Single-residue changes in a minibinder against a bdelloid NHL repeat-containing protein

The target is an NHL repeat-containing protein from Bdelloidea, possibly a single domain of it. The binding site consists mainly of strands, which offer backbone hydrogen-bonding groups and aromatic and aliphatic side chains, with charged residues nearby.

Target sequence: MDENGSLYGVDNGKDEVRRYRRGESQGTVIAGGNGSGNRLDQLSYPRYVFVDRDHSVYVSDLVNHRVMKWVEGAKQGIVVAGGQGS

Starting binder, 75 residues: DITFVFTADMTEEEAEEALKDFKRDIKKYLKKLKKKGNKKLVKKAKKMFKAFLSIFLSYNDLDLTDDEFDDFLNN

Structure prediction before any mutation:
């Protein structure tokens, strides 16, 4: 739970990270959600998540062997560690 | 469904518990990869986990060397 009472969940079956604001029954997709794959808008078996003070999301994208940063509101992530060529 | 989520506003106590769970889970993952016999994937996975942990720790003004990460996994 973050400072605003939001909860975060990882759905590795749908390869997405969701944010659940207080009172919401449905979360909002904040990373992934475009099918499983290795494109910058995709994740494959996301597992570990860190949400920073600016609400950017760092995701351990396990099958792709990379850590991605998804800035709040972004349509795709940035590889910050690992991936192809690392 | 258990989620492994860290936030920047965690207390020290909350972070210690989250790190304990993180360590346990990544050790399980690495053990499974080692059984498959692909040392390259084990090495890639360890680098990814180190990078993730380093990102979280730097928000707490801590830096992690390769030796410190190995100590984290083994202790």
């Amino acid at each position: 739970m973050d400072e605003n009472g939001s909860l975060y969940g990882v759905d590795n079956g749908k390869d997405e990270v969701r944010r659940y604001r207080r009172g919401e029954s449905q979360g909002t997709v904040i990373a992934g959600g475009n099918g499983s794959g290795n494109r910058l808008d995709q994740l494959s078996y996301p597992r570990y998540v860190f949400v920073d003070r600016d609400h950017s999301v760092y995701v351990s994208d396990l099958v792709n062997h990379r850590v991605m940063k998804w800035v709040e509101g972004a349509k795709q992530g940035i590889v910050v560690a690992g991936g192809q060529g690392s | 469904d258990i989620t492994f989520v860290f936030t920047a506003d965690m207390t020290e106590e909350e972070a210690e518990e989250a790190l304990k769970d993180f360590k346990r889970d990544i050790k399980k993952y690495l053990k499974k990869l080692k059984k498959k016999g692909n040392k390259k994937l084990v090495k890639k996975a360890k680098k990814m986990f180190k990078a993730f942990l380093s990102i979280f720790l730097s928000y707490n003004d801590l830096d992690l060397t390769d030796d410190e990460f190995d100590d984290f996994l083994n202790n």

In the starting design, binder residues 4 to 8 pair with the target backbone at Val49 and Val51. The binder's first helix meets target Arg47, Tyr48 and Leu62, while its second covers a patch including target Tyr48, Phe50, Tyr58 and His65. Nothing here is measured; all structures and outcomes are computational predictions. Each trial makes one change to the current lead, initially the starting design.

1. If the binder changes alanine 51 to tyrosine, its complex with the target is predicted to form less readily. Alanine, in the second helix, only grazes target Val67 and Ala81, whereas tyrosine rests against both and Val80. Contacts also shift along the binder's strand and first helix, suggesting that the bulky ring alters how the binder sits.

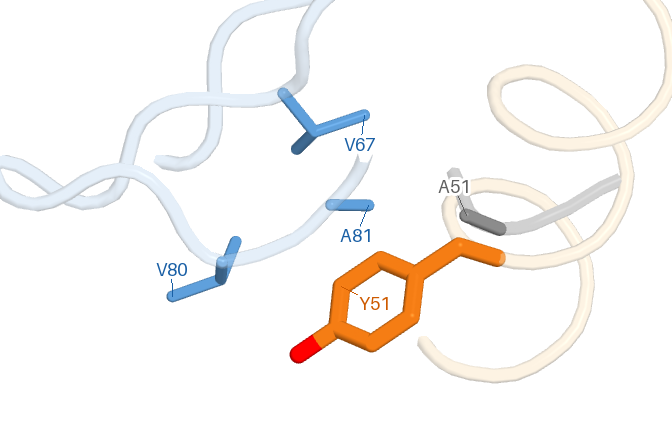
Alanine 51 (gray) to tyrosine (orange), with target Val67, Val80 and Ala81 in blue. Here and below, any dashes link polar atoms that lie close in one sampled model; a bond that most other predictions lack is treated as absent in the text.

2. With lysine 47 changed to glutamine, predicted affinity is maintained. Neither side chain makes lasting contact with the target from this second-helix position, so the positive charge appears dispensable.

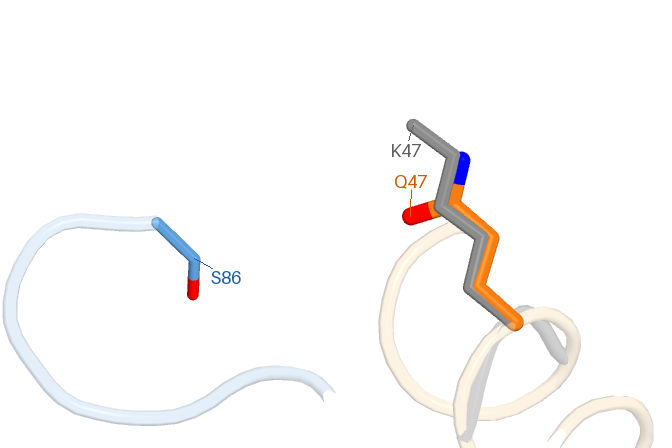
Lysine 47 to glutamine, with target Ser86.

3. Changing phenylalanine 52 to valine renders the binder less potent in predicted binding. From the second helix, phenylalanine lies against target Tyr48, Val49, Phe50 and Val67, and valine keeps only Tyr48. The short, branched side chain probably cannot replace a ring on this hydrophobic patch, despite new contacts at the binder's N-terminus.

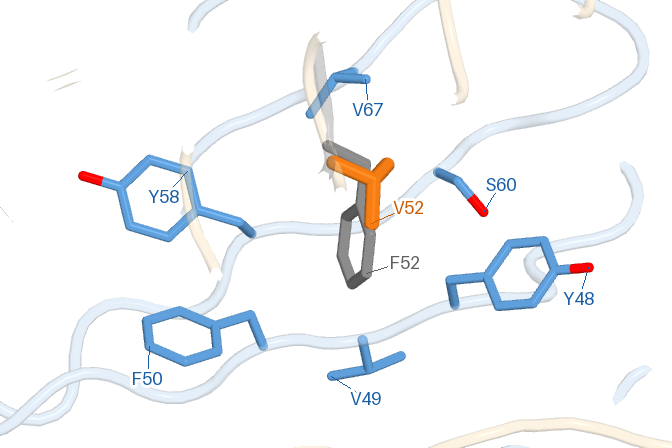
Phenylalanine 52 to valine, with target Tyr48, Val49, Phe50 and Val67.

4. Leucine 41 to arginine is evaluated for its effect on binding, and the prediction is neutral. Leucine, in the second helix, leans on target His65, which arginine only brushes. That contact seems to contribute little.

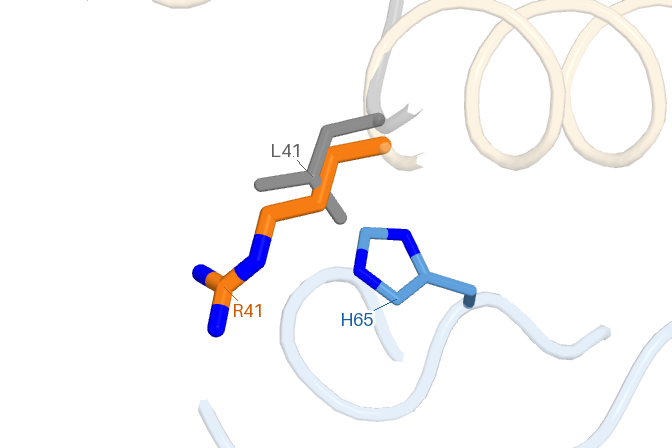
Leucine 41 to arginine, with target His65.

5. The expected effect on affinity of threonine 7 to tyrosine is beneficial. Threonine, on the binder's strand, scarcely reaches target Met1, Asp2, Phe50 and Val51. Tyrosine packs against target Met1, Asp2, Tyr8 and Val51 and hydrogen bonds to the backbone of Met1 and Tyr8. A large ring with a polar tip plausibly suits this mix of nonpolar surface and exposed backbone. This design becomes the current lead.

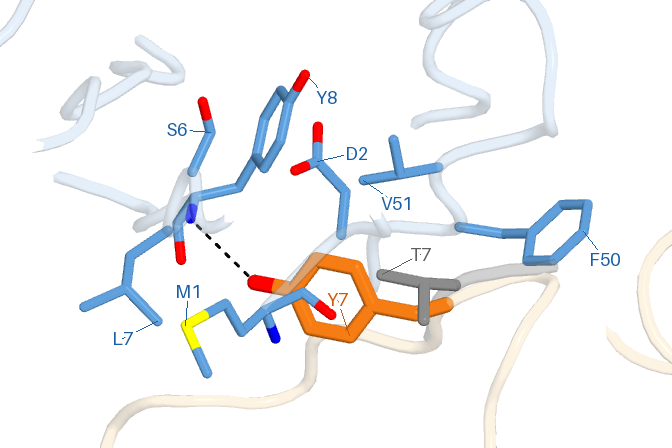
Threonine 7 to tyrosine, with target Met1, Asp2, Tyr8 and Val51.

6. If lysine 44 is changed to arginine, the complex is expected to form about as readily. Both residues lie against target His65 from the second helix. Arginine adds a hydrogen bond to the backbone of target Gly83, perhaps merely replacing one with water, and the change is not kept.

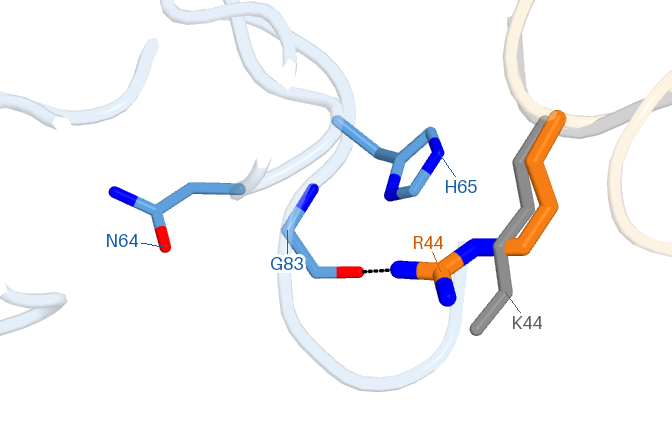
Lysine 44 to arginine, with target Asn64, His65 and Gly83.

7. With alanine 51 changed to valine, modelled affinity holds steady. Light contact with target Val67 and Ala81 gives way to firmer packing on Ala81 alone. Together with trial 1, this suggests room for a small side chain but no reward for added bulk.

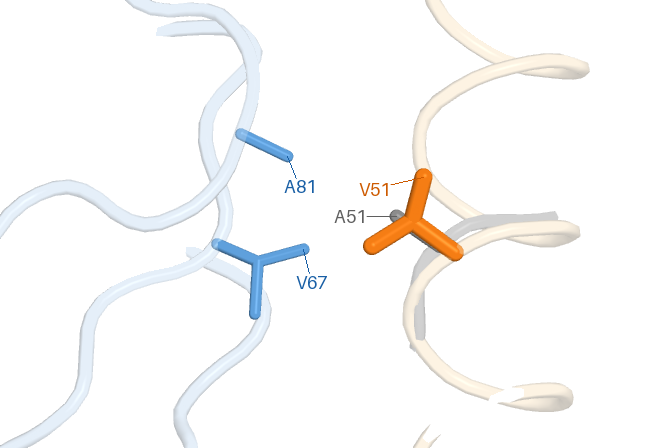
Alanine 51 to valine, with target Val67 and Ala81.

8. Changing tyrosine 7 to glutamate is predicted to make the binder less potent at binding the target. Glutamate hydrogen bonds to the backbone of target Met1 and Asp2 but packs only against Met1. Loss of the ring's broad contact is a likely cause, and a negative charge beside target Asp2 may add to it.

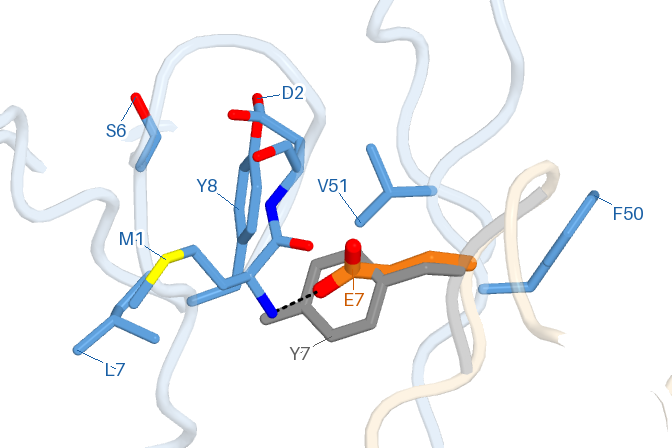
Tyrosine 7 to glutamate, with target Met1, Asp2, Tyr8 and Val51.

9. Valine 5 to alanine is assessed, and its computed effect on binding is neutral. This strand position loosens its contact with target Tyr8 and Val49, and binder Tyr7 loses its hydrogen bond to target Met1, while binder Phe52 picks up target Val67. Neither loss appears critical.

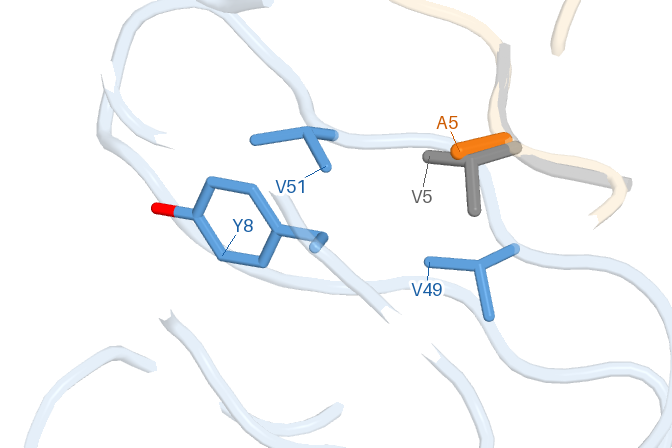
Valine 5 to alanine, with target Tyr8, Val49 and Val51.

10. The predicted effect on affinity of tyrosine 7 to leucine is detrimental. Leucine packs against the same four target residues, but its side chain cannot hydrogen bond to the backbone of target Met1 or Tyr8. Taken with glutamate, this implies that the position favors tyrosine's combination of a ring and a polar group.

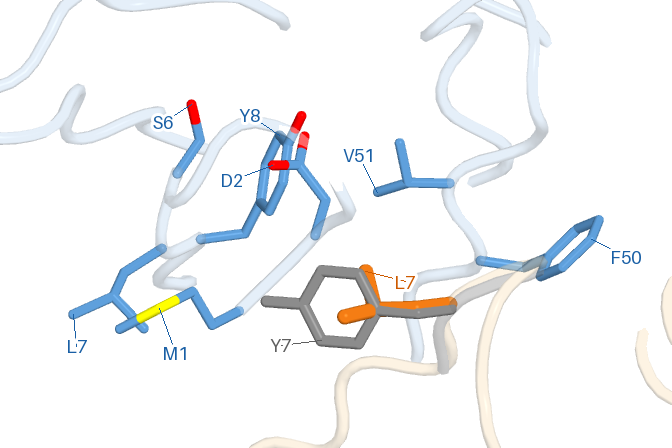
Tyrosine 7 to leucine, with target Met1, Asp2, Tyr8 and Val51.

11. If phenylalanine 52 is changed to leucine, the complex is predicted to form less readily. Leucine keeps target Tyr48 and reaches Val67 but gives up Val49 and Phe50, and binder Phe4 comes away from target Arg47. Hydrophobicity alone seems insufficient here.

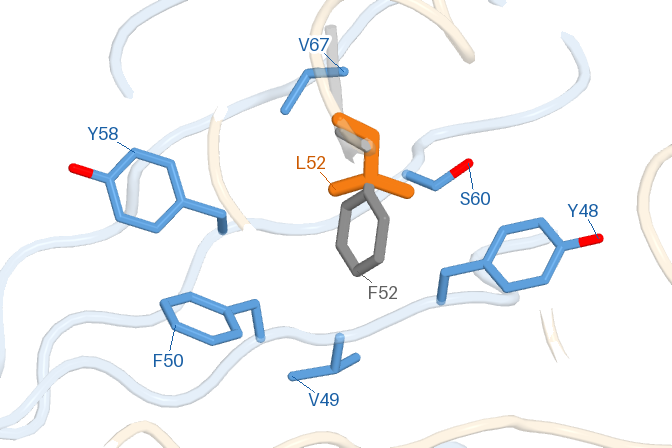
Phenylalanine 52 to leucine, with target Tyr48, Val49, Phe50 and Val67.

12. With phenylalanine 22 changed to isoleucine, expected affinity is essentially unchanged. Both side chains meet target Tyr48 from the first helix, so an aliphatic group apparently serves as well as a ring at this position.

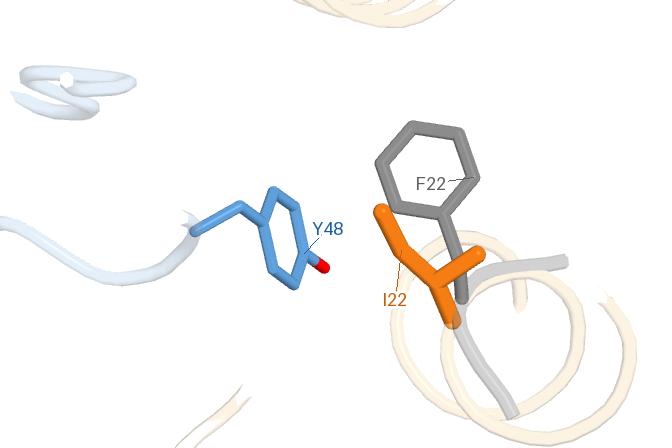
Phenylalanine 22 to isoleucine, with target Tyr48.

13. Changing isoleucine 55 to tyrosine leaves the binder neither more nor less potent in modelled binding. This second-helix position keeps target Tyr58 but trades Phe50 for Val80, where it both packs and hydrogen bonds to the backbone. The gain and loss may cancel.

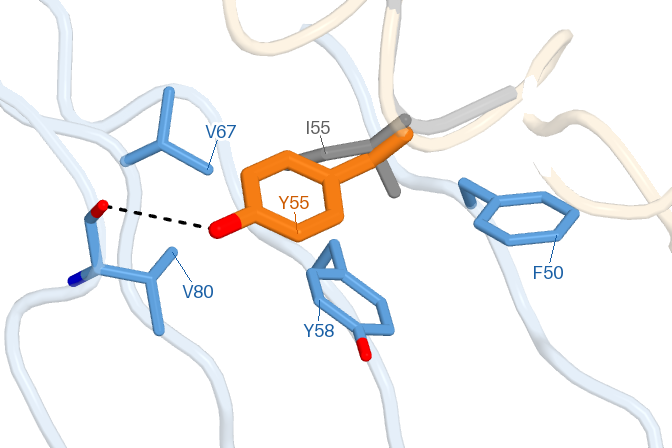
Isoleucine 55 to tyrosine, with target Phe50, Tyr58 and Val80.

14. Alanine 8 to lysine is examined for its effect on binding, and the prediction is neutral. This loop residue keeps its backbone pairing with target Val51 and its packing against Phe50 and Arg53. It loses contact with target Asp52 and a hydrogen bond to Arg53, and binder Tyr7 loses its bond to target Met1. The retained backbone pairing may matter more than the side chain.

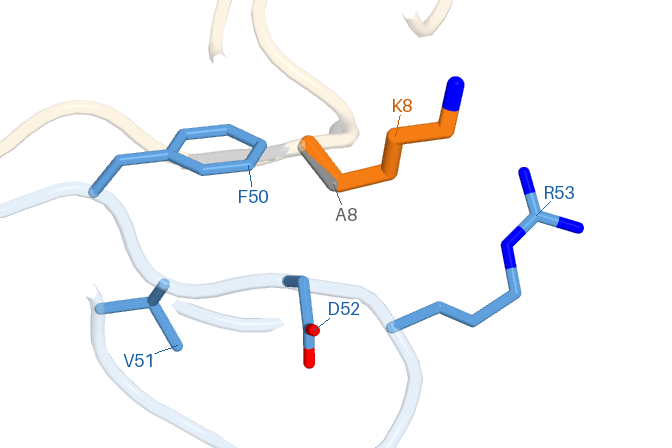
Alanine 8 to lysine, with target Phe50, Val51, Asp52 and Arg53.

15. The computed effect on affinity of isoleucine 26 to alanine is beneficial. Isoleucine, in the first helix, presses its side chain against target Tyr48, whereas alanine hydrogen bonds to that residue through its own backbone. Binder Tyr29 also reaches target Tyr45, and binder Asp1 pairs with the backbone of target Val10. The smaller, helix-favoring residue may let the helix settle closer. This design, which retains Tyr7, becomes the current lead.

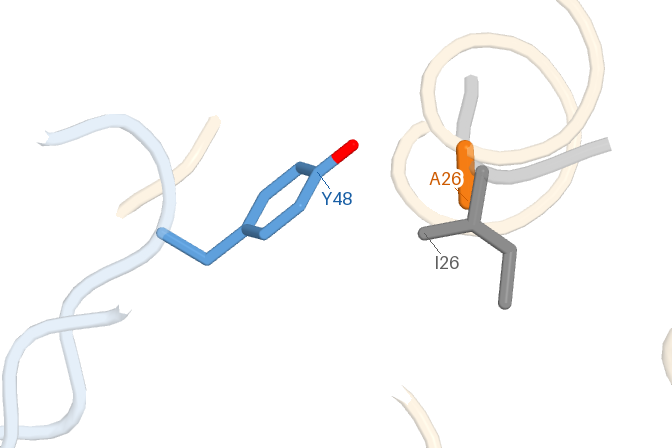
Isoleucine 26 to alanine, with target Tyr48.

16. If threonine 3 is changed to serine, the complex is expected to form about as readily as before. Neither residue holds a contact with the target from the binder's N-terminal loop, which probably explains why the methyl group is not missed.

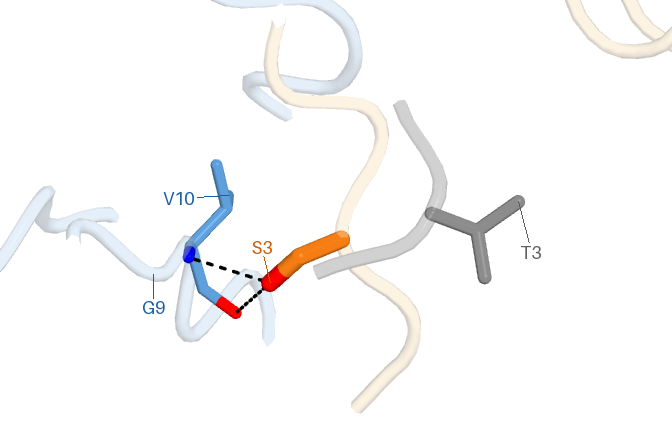
Threonine 3 to serine, with the earlier binder overlaid on the new pose beside target Gly9 and Val10.

17. With phenylalanine 52 changed to methionine, predicted affinity worsens. Methionine keeps target Tyr48, Val49 and Phe50 and adds Tyr58 and Val67, so its own contacts do not explain the result. Elsewhere, binder Ala8, Tyr29 and Leu41 lose their packing against target Phe50, Tyr45 and His65, respectively. The valine, leucine and methionine results are all consistent with a preference for a flat, rigid ring among the target's aromatic residues.

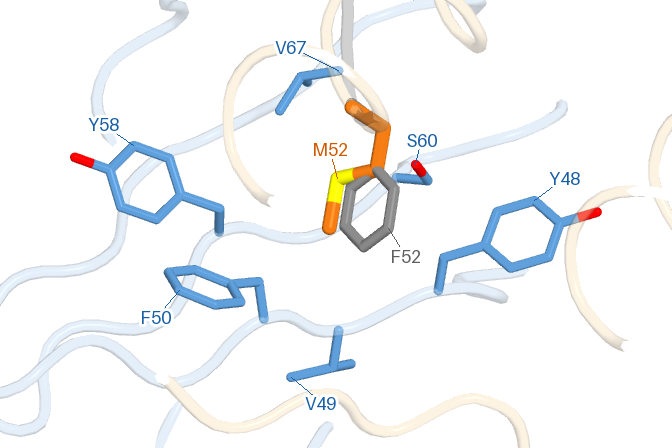
Phenylalanine 52 to methionine, with target Tyr48, Val49, Phe50, Tyr58 and Val67.

18. Changing isoleucine 2 to lysine renders the binder about equally potent in predicted binding. This loop position exchanges glancing contact with target Tyr8 and Gly9 for similarly faint contact with Arg47. The backbone bond between binder Asp1 and target Val10 disappears without evident cost.

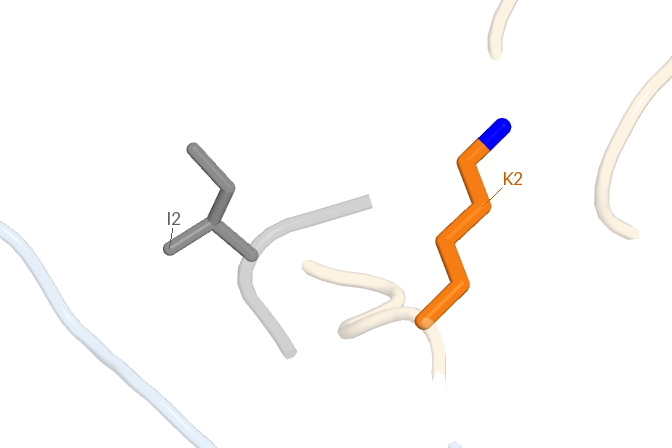
Isoleucine 2 to lysine, with the earlier binder overlaid on the new pose and no target residue near enough to show.

19. Phenylalanine 6 to isoleucine is evaluated for its effect on binding, and the prediction is unfavorable. Both strand residues pair with the backbone of target Val49 and Val51 and lie against Phe50, so local contacts do not account for the difference. Binder Tyr29 loses target Tyr45 and binder Asp1 loses its bond to target Val10, which binder Thr3 now touches. A ring may fit target Phe50 better than a branched side chain does.

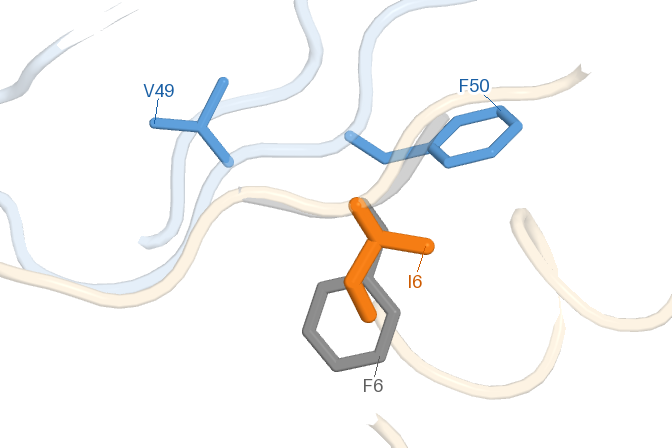
Phenylalanine 6 to isoleucine, with target Val49 and Phe50.

The best design overall is that of trial 15, which carries threonine 7 to tyrosine and isoleucine 26 to alanine. It is predicted to be far better than the starting design, and its interface is modelled with confidence.

Final binder: DITFVFYADMTEEEAEEALKDFKRDAKKYLKKLKKKGNKKLVKKAKKMFKAFLSIFLSYNDLDLTDDEFDDFLNN

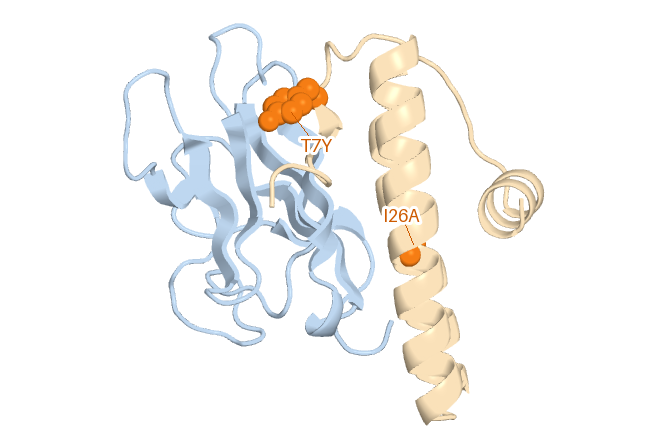
The final complex, with the target in pale blue, the binder in pale orange and the side chains that differ from the start as orange spheres.

The predictions favor a binder that pairs a strand with target Val49 and Val51 and surrounds target Tyr48 and Phe50 with hydrophobic side chains. Among the residues tried, phenylalanine is preferred at binder positions 6 and 52. Position 7 favors tyrosine, which both packs and hydrogen bonds near the target's N-terminus, and position 26 favors a small alanine beside target Tyr48. Binder Asp25 forms a salt bridge with target Arg47, and binder Phe4, Tyr29, Met48, Phe49, Phe56 and Tyr59 extend the packed surface, although no trial tests these residues.

Binder positions 2, 3, 5, 8, 22, 41, 44, 47 and 55 each tolerate the one change tried, without gain. The predictions argue against aliphatic or methionine replacements for the ring at position 52, isoleucine at 6, glutamate or leucine at 7, and side chains as bulky as isoleucine at 26 or tyrosine at 51.